# Mutating a nanobody against a Tetrasphaera DUF3515 protein

Target, a DUF3515 family protein or one domain of it: MASPLTACGNGSVGLAVPSHAGAAACARMPWPTALGELTARSTDPADPAVAAWGDPAVIARCGLTPPGPTTDPCITVDGTDWIIRELSDGAAFTTFGTDPAVEVLIPRAYAPEPMLLTDFDAAVATLPTTGRRCVGKSAG

Starting nanobody: EVQLVESGGGLVQAGESLRLSCAASGSISGASLLGWYRQPPGKQREGVAAITSDGGTYYAESVKGRFAISKANAKNTVYLQMNSLRPEDTAVYYCKVYRDFGVYWGQGTQVTVSS

Folding the sequences together gives this model.
């Protein structure tokens, strides 16, 4: 086996594995192999329910408790509802209507952040649905 | 298939405004994401502004507060209002439309901001 050509320059991405990452739905998440121009990175701990790309890292995690009703903004991207939580250094996007939920953290460096969400359509489509949709918007 | 034609570029002085238009040959009301990208001279293409299917708007930090994206579904047109232009905004600006079965780009329109 040849040595990695990239010299493993990015290192592992430290993250927390969600409480329900062991759910069957998270065991074979078809995470994108690349996220736009961003290449996949290893995570610490390694788990099929989590994935990371780029530097600074975009982080995806499967296994969150589905969010309840909220006043946070909600957007629809390719039929998937995402609740948006603005952060000082980026944004968090959490699926609404899947169980378990997926969260994607996107650093500000990649704004406009929603442009990356379309790469997650195949992954989130494999998740069981609750049948619920975002019906209101906080910024309507 | 959707064809996109950008217009509104040109040469302006720093501090001036331009409005870019992107006319689509087909409906944009079903597009999941519409946006503007730019490619500065000698640099990689970068995202500028995006508007989602429900009307939410998102901006690169370098343009937030100066640029505004909008769309007119009845006219199949996406707009970028660019205020307080700076020399670093000099780039070819591209419209992008993401649909269920493809990603469509325009040919680009040059914006040059002189100091």
């Amino acid at each position: 086996m040849a040595s990695p050509l990239t010299a493993c320059g990015n290192g592992s991405v430290g993250l927390a594995v969600p409480s329900h990452a062991g759910a069957a739905a998270c065991a074979r998440m078809p995470w994108p192999t690349a996220l736009g121009e961003l290449t996949a990175r290893s995570t610490d701990p390694a788990d099929p329910a989590v994935a990371a790309w780029g530097d600074p890292a975009v982080i995806a995690r499967c296994g969150l408790t589905p969010p309840g009703p909220t006043t946070d903004p909600c957007i629809t991207v390719d039929g998937t509802d995402w609740i948006i939580r603005e952060l000082s250094d980026g944004a968090a996007f959490t699926t609404f209507g899947t169980d378990p939920a997926v969260e994607v953290l996107i650093p500000r460096a990649y704004a406009p952040e929603p442009m990356l969400l379309t790469d997650f359509d195949a992954a989130v489509a494999t998740l069981p649905t609750t049948g619920r949709r975002c019906v209101g918007k906080s910024a309507g | 298939e959707v064809q996109l034609v950008e217009s509104g570029g040109g040469l302006v002085q720093a501090g001036e405004s331009l409005r870019l238009s992107c006319a689509a040959s087909g409906s944009i009301s079903g597009a999941s994401l519409l946006g503007w990208y730019r490619q500065p001279p000698g640099k990689q293409r970068e995202g500028v502004a995006a508007i989602t299917s429900d009307g939410g708007t998102y901006y690169a930090e370098s343009v937030k507060g100066r640029f505004a994206i909008s769309k007119a579904n009845a006219k199949n047109t996406v707009y970028l209002q660019m205020n307080s232009l700076r020399p670093e905004d000099t780039a070819v600006y591209y419209c992008k439309v993401y649909r269920d079965f493809g990603v469509y780009w325009g040919q680009g329109t040059q914006v040059t901001v002189s100091s």

Numbering is sequential along each chain, not an antibody scheme. All structures and binding outcomes here were computed, and none was measured.

The site spanned target strand residues I75 and I84, loop residues D78 and P112, and a helix bearing P114, M115 and T118. At its edges, target K137 and R108 formed salt bridges with binder D54 and E61.

## T52W + D54E + Y58L

In the binder's CDR2, T52 grazed target I75, D54 paired with K137, and Y58 lay against I75, I84, P112 and P114. Predicted binding weakened sharply, and the starting nanobody remained the working design. No reliable pose emerged. Leucine may have covered that nonpolar patch poorly, though either other mutation could have contributed.

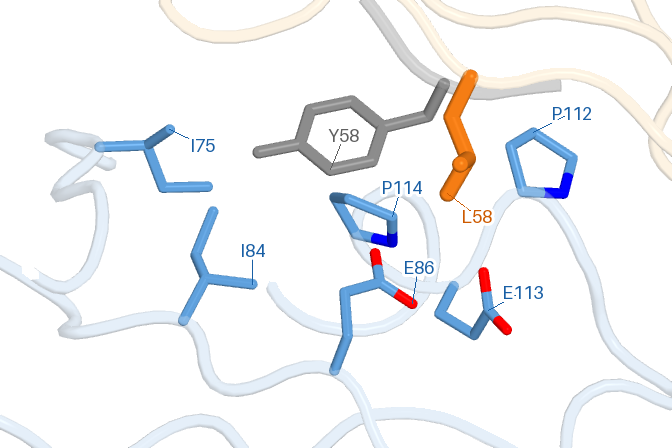
Y58L near target I75, I84, P112 and P114, with the old side chain gray, the new one orange and target residues blue. These views use one predicted model apiece and draw its polar contacts as dashes; the description keeps to bonds found in a majority of the models.

## L33V + Y58W + Y98F

Binder L33 in CDR1 touched target M115, Y58 covered the isoleucine and proline patch, and Y98 in CDR3 met T118. Against the working design, this mutant showed greatly diminished predicted binding and was dropped. Its placement was uncertain; valine may have been too short or tryptophan too bulky.

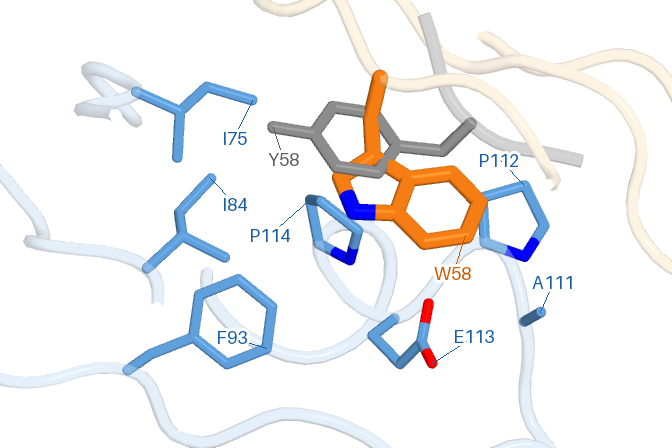
Y58W beside target I75, I84, P112 and P114.

## L34M + Y58F + V103S

Of these binder residues, only Y58 made steady contact, on that same patch. Modelled engagement increased, and the mutant became the working design. F58 kept target I84, P112 and P114 but no longer lay against I75, while M34 and S103 stayed clear. Shedding a hydroxyl may have suited the nonpolar surface, but the mutations were not tested separately.

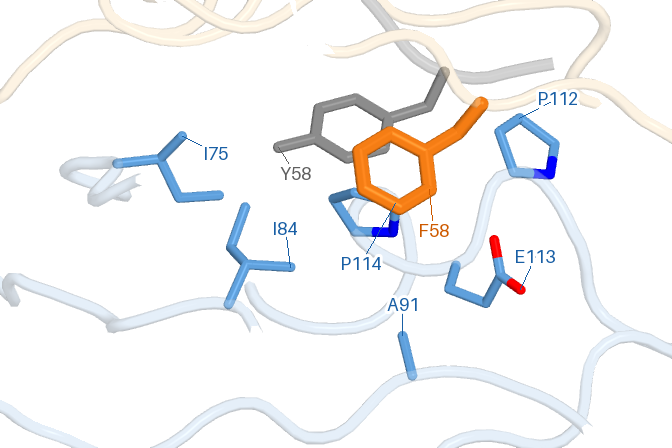
Y58F among target I75, I84, P112 and P114.

## S32I + F58W + Y59I

Binder S32 now sat against target I75 and T76, hydrogen bonding to the T76 backbone. F58 occupied its patch, and Y59 brushed A111 and P112. The result was a steep decline in predicted binding, and the mutant was discarded without a credible pose. Isoleucine could not supply serine's side-chain hydrogen bond, and tryptophan may have crowded the patch.

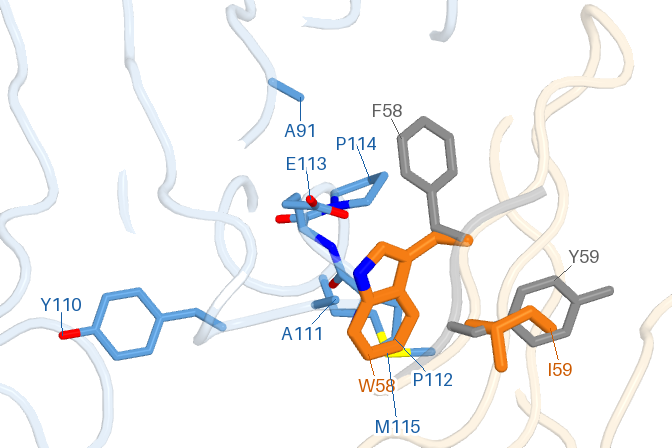
F58W + Y59I laid onto the earlier pose, near target A111, P112 and P114.

## D54A + F58V + D100Q

Here binder D54 only skimmed target P73, C74 and K137, F58 met I84 and both prolines, and D100 shared a backbone hydrogen bond with G79. These mutations greatly weakened the computed interaction and were not kept. The model could not place the binder reliably, perhaps because valine offered much less surface than the ring.

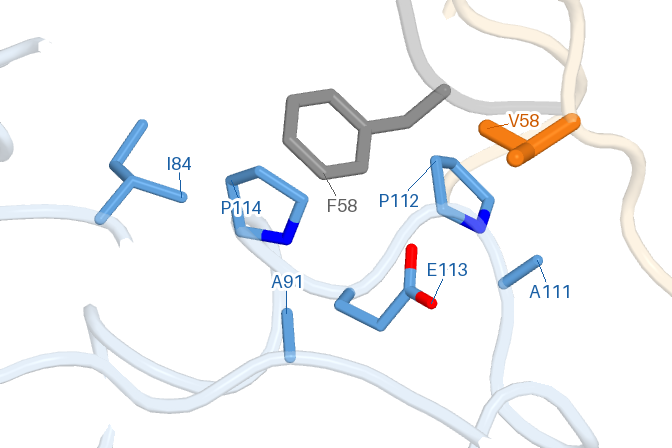
F58V facing target I84, P112 and P114.

## Y59R + R99Q + D100L

Binder Y59 brushed target A111 and P112, R99 grazed D78, and D100 bonded to G79 through its backbone. Predicted binding was about the same, so the working design stood. R59 kept the light contacts, Q99 had no steady partner, and L100 skimmed T76, G79 and R133. These side chains were probably peripheral.

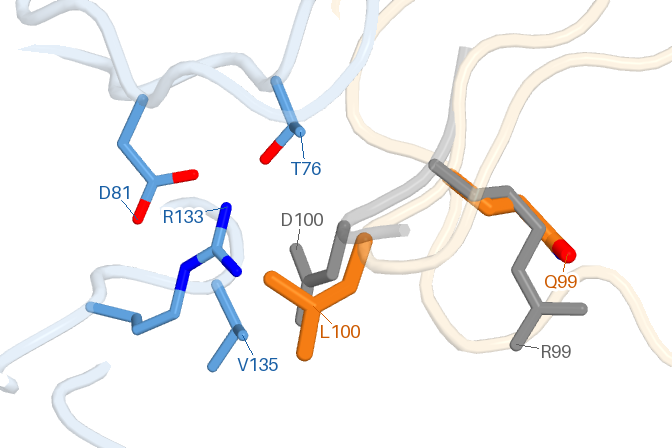
D100L + R99Q near target T76 and R133, with the old binder laid onto the new pose.

## F58L + Y98P + R99T

Binder F58 rested on target I84 and the prolines, Y98 on T118, and R99 lightly on D78. Modelled engagement faded drastically, and the mutant was set aside. No dependable pose remained. Two contacting rings had gone at once, and proline may also have distorted CDR3.

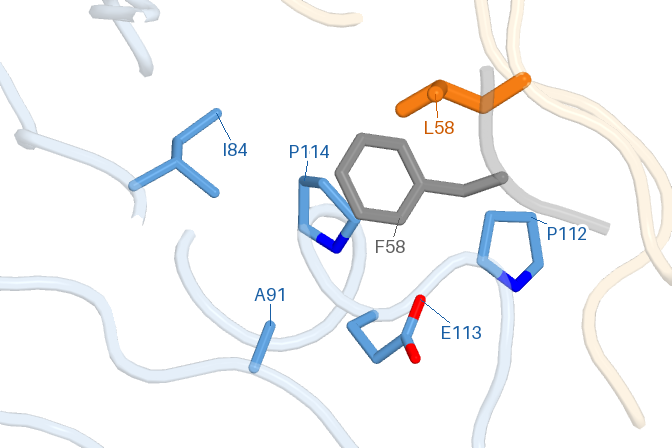
F58L opposite target I84, P112 and P114.

## L33F + Y98L + G102T

Binder L33 touched target P114, Y98 touched T118, and G102 grazed D78. Predicted binding declined, and none of the mutations was kept. F33 met M115 and T118, L98 met V77 and D78, and T102 still grazed D78, which binder F101 now also contacted. The new packing apparently did not compensate for the arrangement it replaced.

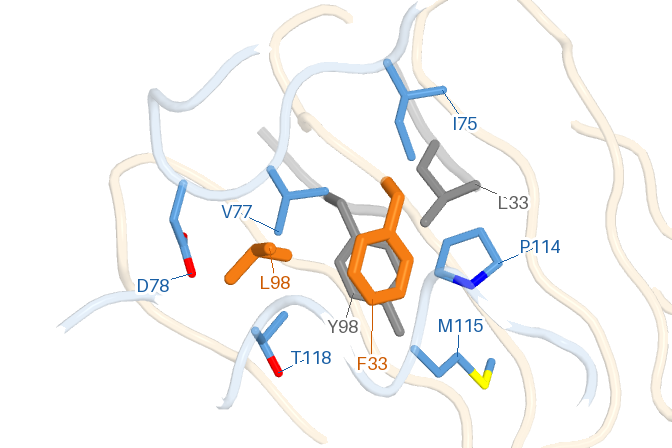
Y98L + L33F among target V77, D78, P114, M115 and T118.

## F58G + Y98V + G102H

Binder F58 and Y98 met the target's nonpolar patch and T118, respectively, with G102 just reaching D78. This combination severely weakened the predicted interaction and was dropped. No trustworthy pose was found, plausibly because glycine left the patch bare while valine shortened the reach to the helix.

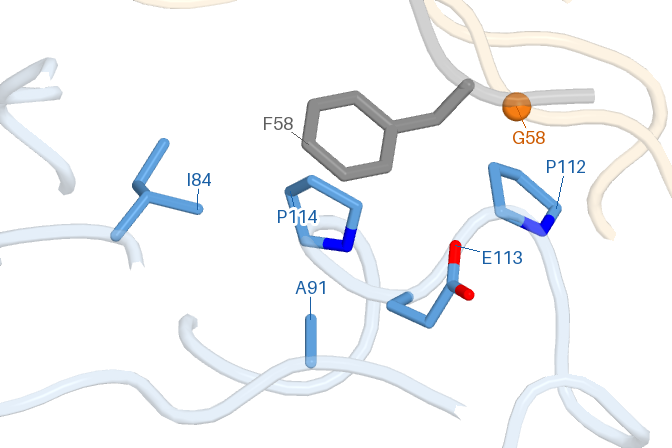
F58G beside target I84, P112 and P114.

## T52S + G102N

Binder T52 lay against target I75, and G102 grazed D78. Compared with the working design, the pair conferred much stronger predicted binding and was carried forward.

The pose shifted. S52 retained I75, and N102 had no steady contact. Binder S32 left T76 to lie against V77 and hydrogen bond to D78's backbone and side chain. Removing threonine's methyl may have let the binder settle differently, or asparagine may have reshaped CDR3.

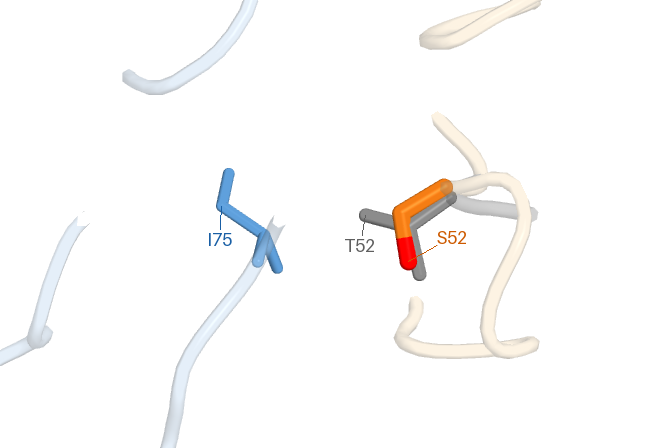
T52S beside target I75, with the old binder laid onto the new pose.

## S52T + F58L + K96R

Binder S52 touched target I75, F58 covered I75, I84 and both prolines, and K96 leaned on M115. Computed engagement fell steeply, and the working design stood. As with every earlier leucine at 58, no reliable pose formed, so the loss could not be pinned on restoring threonine.

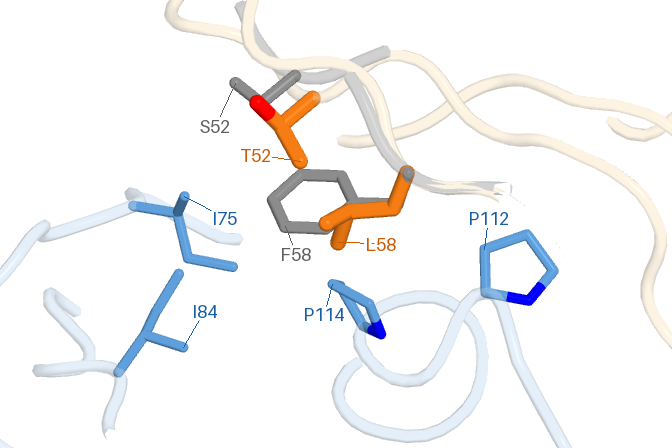
F58L + S52T near target I75, I84, P112 and P114.

## L33Q + S53G + Y98F

Binder L33 met target P114 and M115, and S53 brushed T76. Y98 now lay against V77, T118 and D121, hydrogen bonding to D121 and the T118 backbone. A large decline in predicted binding followed, and the mutant was discarded. Its pose was unresolved. Phenylalanine lacked the hydroxyl that probably made those bonds, and glutamine brought polarity to a nonpolar contact.

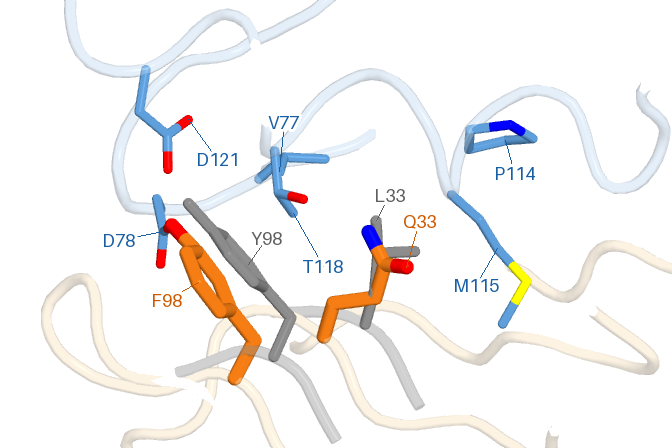
Y98F + L33Q near target V77, P114, M115, T118 and D121.

## D54S + F101Y + S103A

Binder D54 formed a salt bridge with target K137. F101 touched D78 and D121, its backbone bonding to D78, while S103 had no steady partner. The modelled interaction weakened greatly, and the mutations were not kept.

S54 merely grazed S138, Y101 kept only D121, and A103 stayed clear. Binder S32 lost its bond to the D78 backbone, and Y98 its packing against V77 and D121. Losing the salt bridge and loosening the hold around D78 probably both mattered.

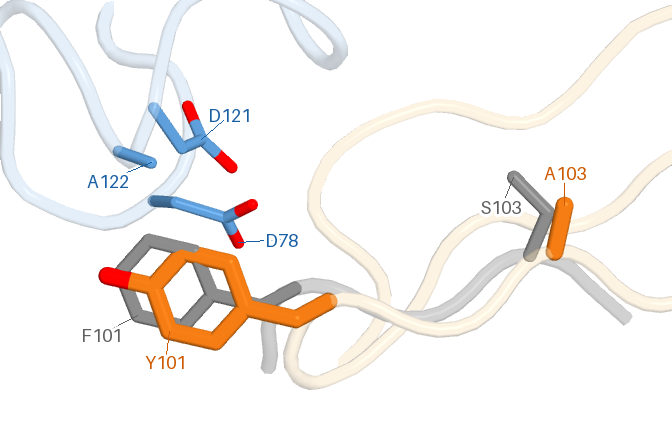
F101Y + S103A near target D78 and D121.

## L33P + A50M + D54I

Binder L33 touched target P114 and M115, A50 touched P112 and M115, and D54 paired with K137. Predicted binding was far below the working design's, and the mutant was dropped.

P33 met V77 and T118, M50 met P114 and M115, and I54 met C74 and I75. Binder S32 traded its V77 contact and earlier D78 bonds for a bond to the T76 backbone and a backbone-to-backbone bond with D78. The new nonpolar contacts apparently could not offset the lost salt bridge and altered seating.

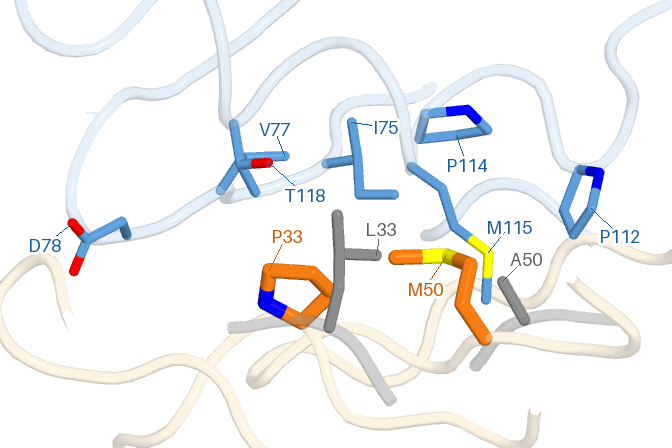
L33P + A50M among target V77, P112, P114, M115 and T118.

## G56A + R99Y + F101G

Binder G56 had no steady contact, R99 grazed target D78, and F101 lay against D78 and D121, with a backbone bond to D78. Modelled engagement strengthened, and this mutant became the working design.

A56 brushed I75, Y99 had no steady partner, and G101 kept the backbone bond, suggesting the ring was dispensable. Binder S32 and D100 each lost a bond to D78, while binder K64 no longer sat near the like-charged target R108. Less repulsion may have helped, but the contacts did not clearly explain the gain.

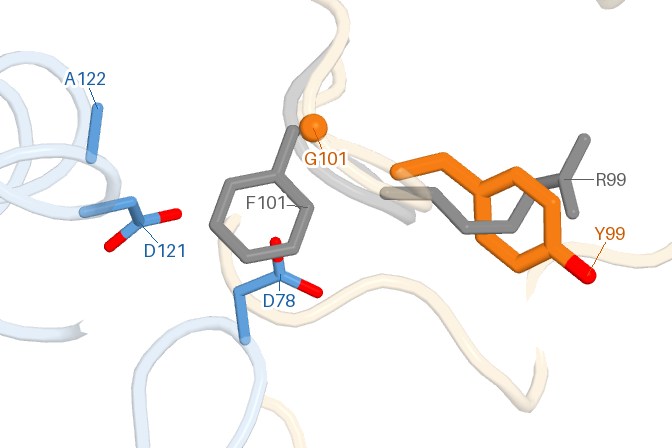
F101G + R99Y near target D78 and D121.

## The final design and the target's preferences

That last mutant was the best overall, with a confidently modelled interface and much stronger predicted binding than the start. It carried L34M + T52S + G56A + Y58F + R99Y + F101G + G102N + V103S.

Final nanobody: EVQLVESGGGLVQAGESLRLSCAASGSISGASLMGWYRQPPGKQREGVAAISSDGATFYAESVKGRFAISKANAKNTVYLQMNSLRPEDTAVYYCKVYYDGNSYWGQGTQVTVSS

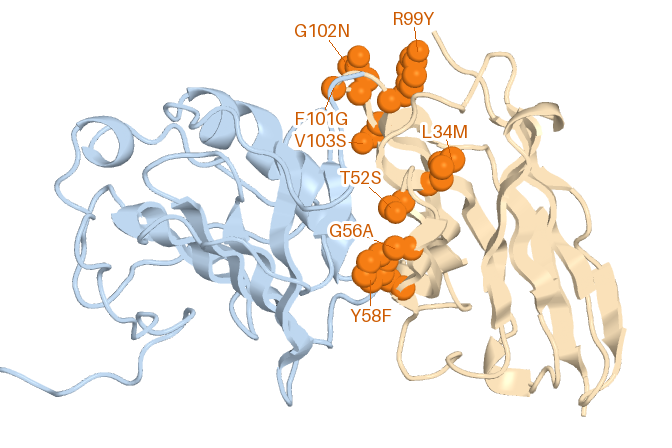
The final complex, with the target pale blue, the binder pale orange and side chains differing from the start as orange spheres.

Because mutations always came in groups, each preference is an inference. The predictions favored phenylalanine at binder position 58, over target I75, I84, P112 and P114. Tyrosine also fitted, whereas every mutant with leucine, valine, glycine or tryptophan there lost a reliable pose. Binder L33, Y37, A50 and K96 supplied the packing around target M115, and the better designs kept a small serine at 52 beside I75.

Among polar contacts, the predictions favored tyrosine at binder 98 for target T118 and D121, serine at 32 and the backbone at 101 for D78, and aspartate at 54 for K137. Binder positions 59, 99 and 100 appeared more tolerant. The changes to avoid were replacements of binder S32, L33, D54 or Y98, and a ringless or oversized residue at 58: every mutant carrying one was predicted to bind more weakly.